# Reading a Minibinder's Interface with an Hsp20 Protein

The target is an Hsp20/alpha crystallin family protein from Chloroflexota, possibly a single domain of it.

Target sequence: MSMYIKPYTRYHNHPVYRWNNVETDVHVPLDVIVEDDAYVIEMIVPGLEPDEVEIEIVEKTIIVQGEFKAADEDVTFLRKERPTGKFRRVIRLPKSLDMEKSEASLRKGILSLRVPVAEEALPKTIKIKTK

Starting 75-residue minibinder: PPRILSYYELISILDDFMYIMIKYKGKKEKYDVIYEFFKKLYEKGYMEQILDFIKQNNLDEEQYDIFKKYYKLFQ

Co-folded model of the target and the binder:
């Protein structure tokens, strides 16, 4: 029996797409709230702990991912309606973001992420000089 | 005719596209991943629904142009 090896199948075998129904990614609703100098993201992530949610901020983009774990044991379901599986949200915002001053909290199943606008992307007030 | 995608399925597809654009930025395999992403969308017949969704919701015009470019590529 010979093994088949594709030269670049490592990247081909990496699951990237969840829309094809083969991957059971969970959709997580969110709101984006606009403040004067920041964006606030609120996501519904019931049952997750802070160390079970990954947040990445790159330029104007926020990536939030995690997993609602399935049952660990051999469980027989009479009914299974709770979504389980991985989730990923990618939010692109109009202005550059300040990752270093960003803050996140998780309370009562709601992830709240406050992401300040980068200082260079804020409006500046220019004083008119009367010389 | 292809299945009617829900709002959340359309959002999920756009999220996946943006994820690819971020994570494969500057990598050799970026084109292959993007090509396969759009090939699958095209084979499922979803391209027009996504293009309409982007346009109807006044989303990123550059994103619309990219999706339209790949839609034409596979026709």
């Amino acid at each position: 029996m010979s093994m088949y090896i594709k030269p670049y199948t490592r990247y081909h075998n990496h699951p990237v797409y969840r829309w094809n129904n083969v991957e059971t990614d969970v959709h997580v609703p969110l709101d984006v709230i606009v403040e004067d100098d920041a964006y606030v993201i609120e996501m519904i992530v019931p049952g997750l702990e802070p160390d079970e949610v990954e947040i990445e901020i790159v330029e104007k983009t926020i990536i939030v991912q995690g997993e609602f774990k399935a049952a660990d044991e051999d469980v027989t379901f009479l009914r299974k309606e709770r979504p389980t599986g991985k989730f990923r949200r990618v939010i692109r915002l109009p202005k550059s973001l300040d990752m270093e001053k960003s803050e996140a909290s998780l309370r009562k199943g709601i992830l709240s992420l406050r992401v300040p606008v980068a200082e260079e992307a804020l409006p500046k007030t220019i004083k008119i000089k009367t010389k | 005719p292809p299945r009617i995608l829900s709002y959340y399925e359309l959002i999920s597809i756009l999220d996946d596209f943006m994820y690819i654009m971020i994570k494969y930025k500057g990598k050799k395999e970026k084109y292959d991943v993007i090509y396969e992403f759009f090939k699958k969308l095209y084979e499922k017949g979803y391209m027009e629904q996504i293009l309409d969704f982007i346009k109807q919701n006044n989303l990123d015009e550059e994103q619309y142009d990219i999706f339209k470019k790949y839609y034409k590529l596979f026709q």

The target's site combines strands bearing Glu56, Ile63, Arg88, Val90 and Arg92 with a loop bearing Tyr17, Arg18 and Trp19. All structures and binding effects here are model predictions, not experimental findings. Each mutant is compared with the parent sequence, the best design up to that point, and all substitutions are in the binder.

## Helices 1 and 4

How does Asp15Glu with Ile22Trp rate: helpful, harmful or neutral? It is predicted to be neutral, and the parent stays. In helix 1, Glu15 keeps the aspartate's salt bridge to target Arg89 and adds a hydrogen bond to the backbone of target Val90. Trp22 still packs against target Ile63 but trades target Thr61 for Glu56. As the pose shifts, the binder gains contacts with target Arg92 and loses its Lys23 salt bridge, so gains and losses may cancel.

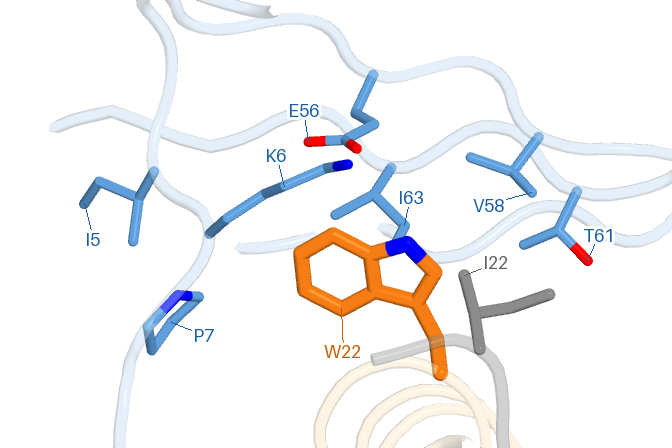
Ile22Trp, with the old side chain in gray, the new in orange, and target residues including Glu56, Thr61 and Ile63 in blue. Throughout, dashed lines are the polar contacts of just the one model drawn; the text counts only contacts that most of the models share.

Does the Gln63Ile mutant lose affinity for the target? No, it gains predicted affinity and becomes the parent. Binder Gln63, in helix 4, has no lasting contact, and isoleucine only grazes target Arg92. In the shifted pose, binder Met18 packs against that arginine and binder Glu62 forms a salt bridge with it. The benefit may be indirect, though the previous mutant makes both contacts without improving.

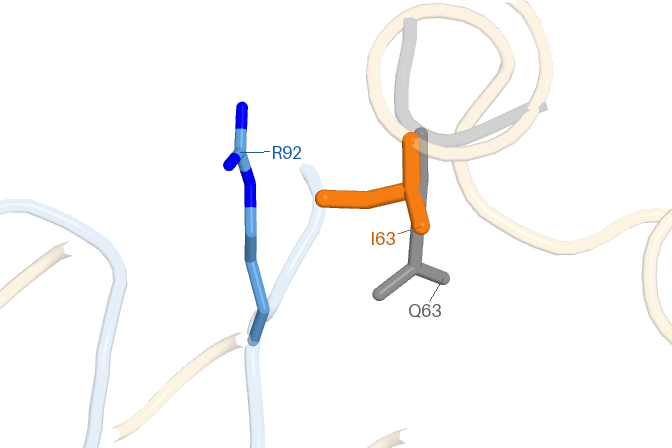
Gln63Ile beside target Arg92, with the old binder overlaid on the new pose.

Does Glu62Ala with Ile63Val leave binding unchanged? No, predicted binding drops sharply. Both helix 4 positions lose touch with target Arg92: alanine cannot form the salt bridge, and the smaller valine makes no steady contact. The lost charge pair is a plausible cause, but the two substitutions cannot be separated.

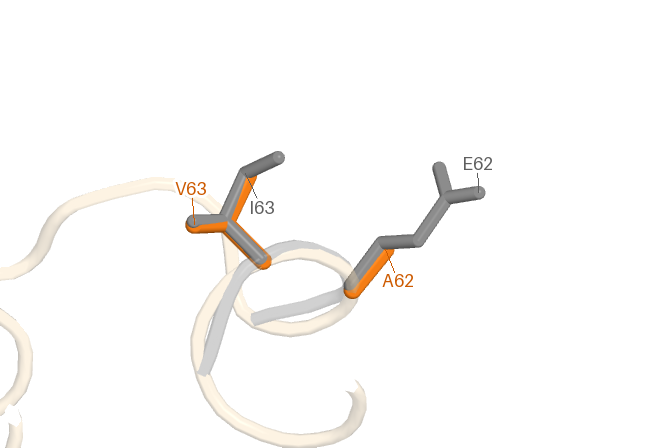
Glu62Ala and Ile63Val, with the old binder overlaid on the new pose and no target residue near enough to draw.

What is the likely effect of Glu9Tyr with Glu62Pro? A large loss in predicted binding. In helix 1, Tyr9 reaches target Val22, where glutamate had no steady partner. Pro62 gives up the salt bridge to target Arg92 and may also distort its helix. The pose moves, and new contacts elsewhere apparently fail to compensate.

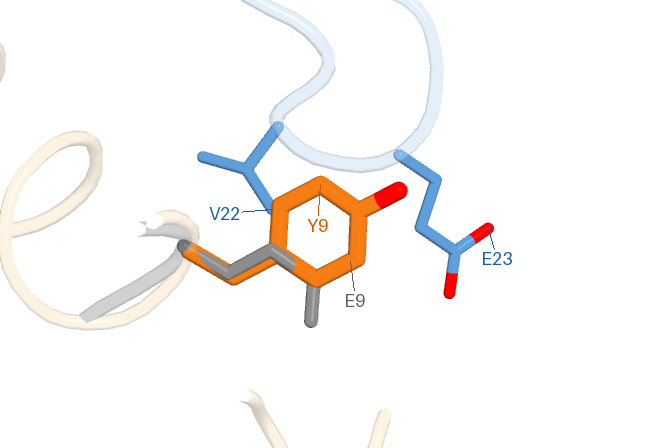
Glu9Tyr near target Val22 and Glu23, with the old binder overlaid on the new pose.

## The loop before helix 4 and the face of helix 1

Which binds more strongly, the parent or the mutant with Lys23Ile and Asp60Pro? The parent, according to the prediction. Binder Lys23 in helix 1 pairs with target Glu56, and binder Asp60 in the loop pairs with target Arg92. Ile23 merely brushes target Tyr8, while Pro60 has no steady partner. Either missing salt bridge could account for the loss.

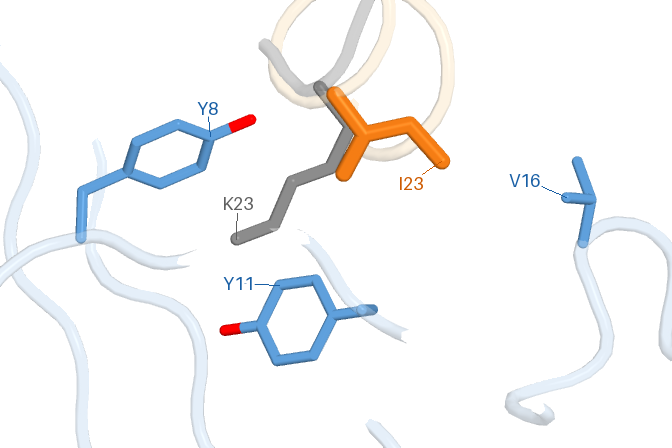
Lys23Ile with target Tyr8, Tyr11 and Val16, the old binder overlaid on the new pose.

Would Asp60Tyr disrupt binding? Yes, modelled binding weakens. Tyrosine keeps neither the aspartate's packing nor its salt bridge with target Arg92. The pose shifts, and binder Asp16 loses target Arg18 and sits near the like-charged target Asp25. This single substitution suggests that an acid at position 60 helps hold the binder in place.

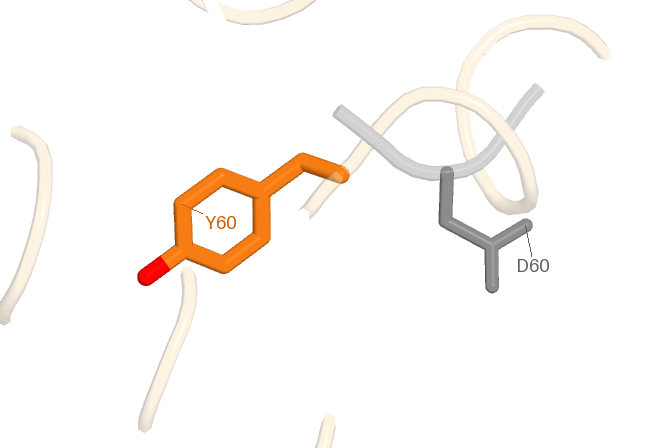
Asp60Tyr, with the old binder overlaid on the new pose and no target residue near enough to draw.

Does Tyr19Val with Leu41Glu help, hurt or make no difference? It hurts predicted binding badly, and no reliable pose emerges. In the parent, Tyr19 of helix 1 lies across target Ile63, Arg88 and Val90, and Leu41 of helix 2 rests against target Trp19. Valine probably covers too little surface, and glutamate brings charge to a nonpolar contact, but their separate effects are unknown.

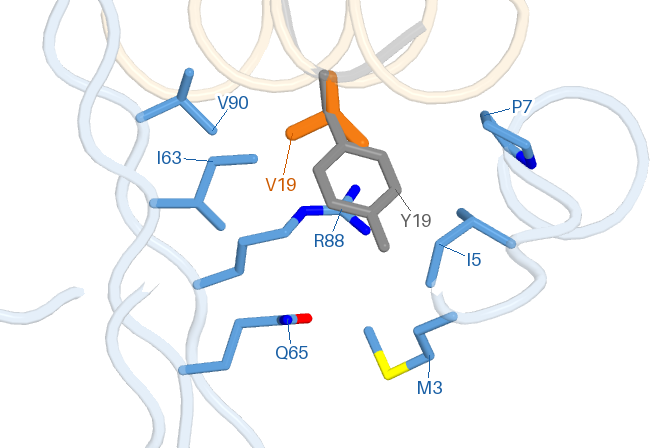
Tyr19Val with target Ile63, Arg88 and Val90, the mutant overlaid on the earlier design's pose.

## Helix 1 along the target's Arg18 loop

Does the mutant with Ser12Gln and Met18Ala lose affinity? No, its predicted affinity rises, and it becomes the parent. Binder Ser12 hardly reaches target Arg18, whereas the longer glutamine packs against it and hydrogen-bonds to its backbone. Ala18 keeps methionine's contacts with target Val90 and Arg92 using less bulk. The pose shifts, and binder Asp16 gains a hydrogen bond to the backbone of target Trp19. Either substitution, or both, may be responsible.

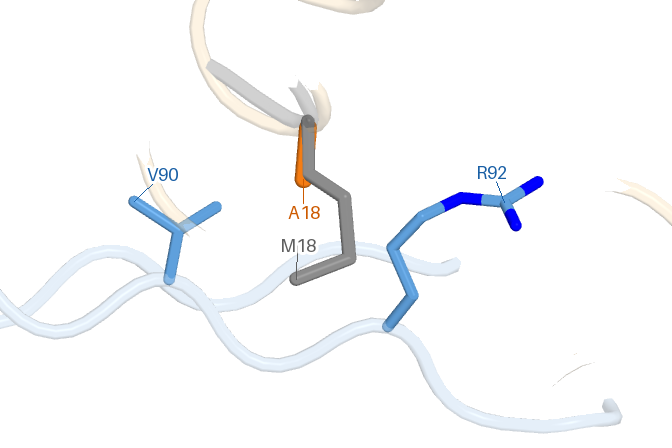
Met18Ala beside target Val90 and Arg92, with the old binder overlaid on the new pose.

Is binding unchanged by Asp16Val? No, computed binding goes down. Binder Asp16 forms salt bridges with target Arg18 and Arg88 and hydrogen-bonds to the backbone of target Arg18 and Trp19. Valine offers only packing against target Tyr17 and Val22. The acid appears to link the target's loop and strand as a nonpolar group cannot.

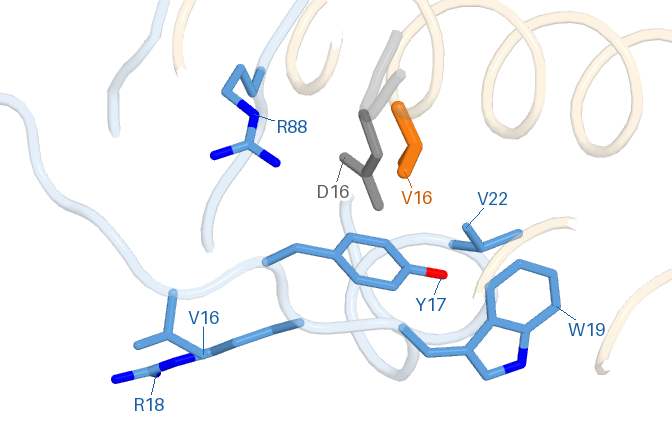
Asp16Val among target Tyr17, Arg18, Trp19, Val22 and Arg88.

What would Gln12Asn with Ala18Met likely do? It causes a large predicted loss. Asparagine, one carbon shorter than glutamine, loses target Arg18 and only skims target Val22, Asp25 and His27. Met18 contacts the same target residues as alanine, but the pose moves and binder Asp16 loses its hydrogen bond to target Trp19. Shorter reach at 12 and extra bulk at 18 are both possible causes.

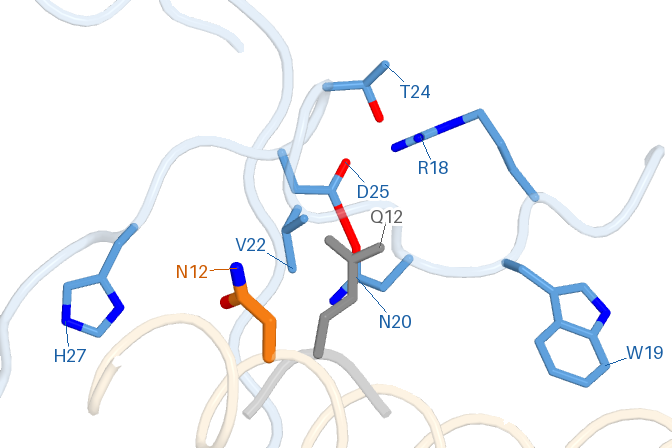
Gln12Asn near target Arg18, Val22, Asp25 and His27.

How does Gln12Tyr rank against the parent? The parent is predicted to bind more strongly. Tyrosine packs against target Arg18, Asp25 and Arg89 and hydrogen-bonds to the backbone of target Val26 and Val28. However, glutamine's bond to the target Arg18 backbone disappears, as does binder Ala18's contact with target Arg92. Keeping those interactions may matter more than reaching additional residues.

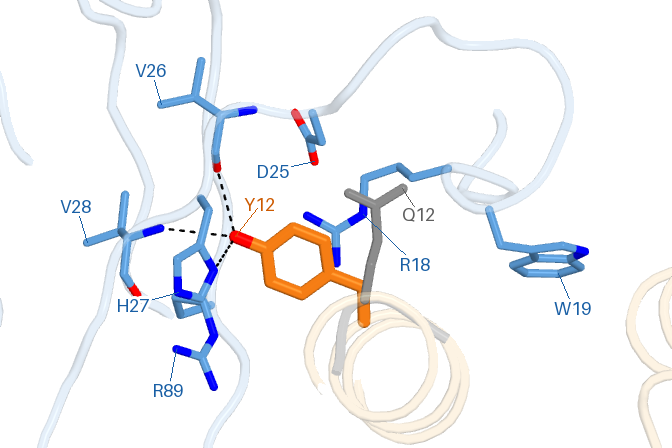
Gln12Tyr with target Arg18, Asp25, Val26, Val28 and Arg89.

## Around target Trp19 and Arg92

Would Lys44Ile with Glu62His disrupt binding? Yes, severely, in the prediction. In helix 2, Ile44 packs against target Trp19 just as lysine does, but His62 forms no steady contact in place of the salt bridge to target Arg92. Every mutant lacking Glu62 fares much worse, which suggests the acid matters, although each carries another substitution.

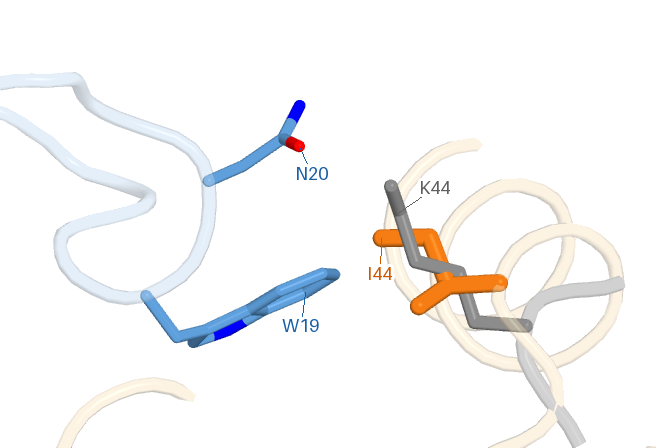
Lys44Ile beside target Trp19 and Asn20.

How does Phe17Leu with Met21Leu rate? It helps predicted binding, and this mutant becomes the parent. Both positions are in helix 1. Residue 17 has no steady target contact before or after, and residue 21 only grazes target Arg92 in either form. Binder Asp16 and Lys40 gain packing against target Tyr17. The leucines may settle the helices differently, but their own contacts do not explain the gain.

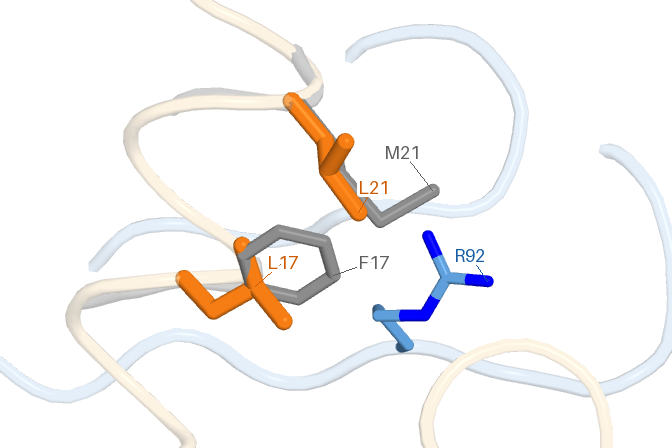
Met21Leu and Phe17Leu, shown with target Arg92.

Does Asp60Gln cost affinity? Yes, predicted affinity falls. Glutamine is polar but uncharged, and the salt bridge to target Arg92 gives way to a glancing contact. Binder Lys40 and Lys44 also lose packing against target Tyr17 and Trp19, respectively. Together with the tyrosine and proline mutants, this points to a preference for negative charge at position 60.

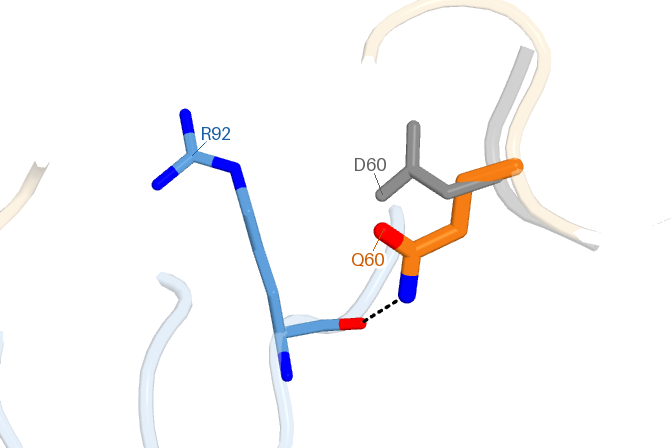
Asp60Gln beside target Arg92.

## Helix 1 between the target's loop and strands

Does Gln12Asp with Asp15Tyr leave binding as it is? No, predicted binding falls steeply, with no trustworthy pose. In the parent, Gln12 holds the backbone of target Arg18 and Asp15 pairs with target Arg89. Aspartate at 12 is shorter and cannot donate a hydrogen bond, while tyrosine at 15 removes the charge. Either could unseat the helix.

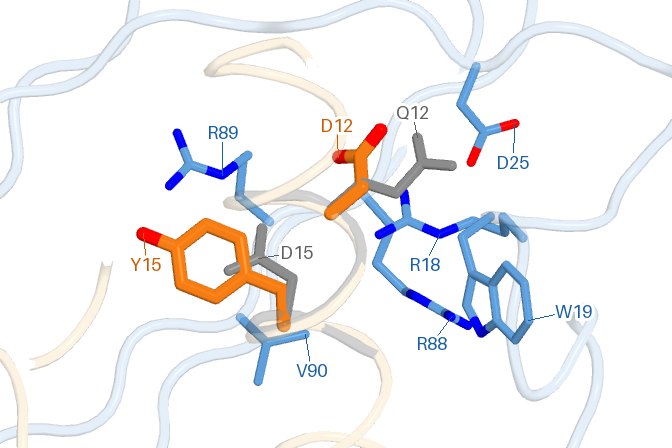
Asp15Tyr and Gln12Asp with target Arg18, Arg89 and Val90, the mutant overlaid on the earlier design's pose.

What is the expected effect of Asp16Asn with Tyr24Pro? A large loss in predicted binding. Asn16 hydrogen-bonds to target Arg88 and the backbone of target Arg18, but forfeits both salt bridges and the bond to target Trp19. Pro24 contacts target His12 in place of Val16 and may distort the end of helix 1. The pose shifts, and binder Lys23 loses target Glu56. Lost charge and altered backbone may both contribute.

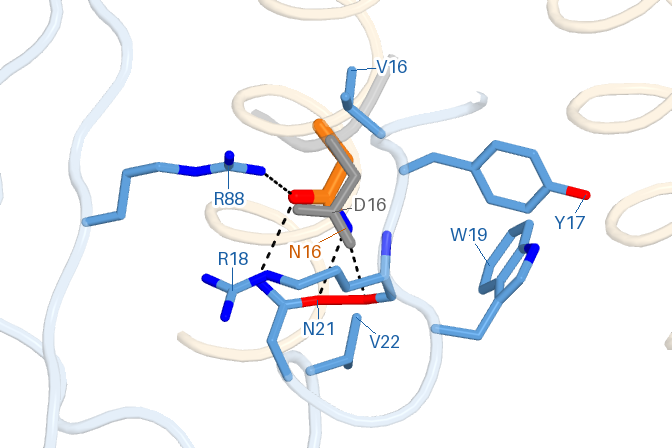
Asp16Asn among target Tyr17, Arg18, Trp19 and Arg88.

## What the target wants from a binder

The best design carries Ser12Gln, Phe17Leu, Met18Ala, Met21Leu and Gln63Ile. It is predicted to bind far better than the starting design, with a confidently modelled interface.

Final sequence: PPRILSYYELIQILDDLAYILIKYKGKKEKYDVIYEFFKKLYEKGYMEQILDFIKQNNLDEEIYDIFKKYYKLFQ

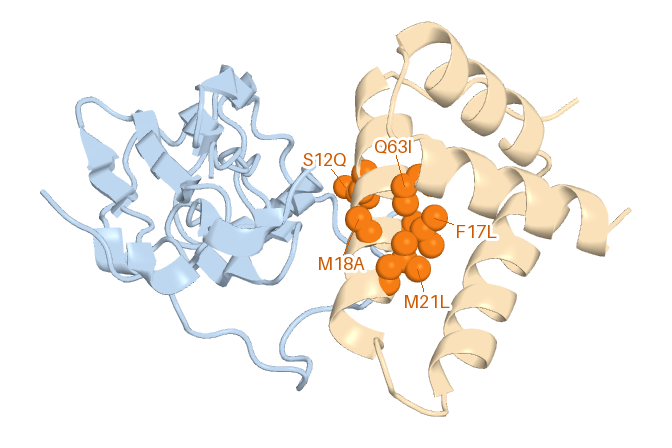
The final complex, with the target in pale blue, the binder in pale orange, and side chains that differ from the start as orange spheres.

The predictions favor acids facing the target's arginines: binder Asp16 for Arg18 and Arg88, binder Asp60 and Glu62 for Arg92, and an acid at binder position 15 for Arg89. Single substitutions support this at 16 and 60, while the evidence at 15 and 62 comes from paired changes. Binder Lys23 and Lys25 complement target Glu56 and Glu59.

At binder position 12, the predictions favor glutamine, which reaches the backbone of target Arg18. The best design also lays an aromatic Tyr19 across target Ile63 and Val90, places a small Ala18 beside target Val90 and Arg92, and packs Lys40, Leu41 and Lys44 against target Trp19. Isoleucine is preferred to glutamine at binder position 63, and leucines at 17 and 21 are favored as a pair.

The predictions argue against neutralizing the interface acids or replacing Gln12 with a shorter or aromatic side chain. They also discourage shrinking binder Tyr19 while charging position 41, and caution against prolines at contact positions, although those were tested only alongside other substitutions.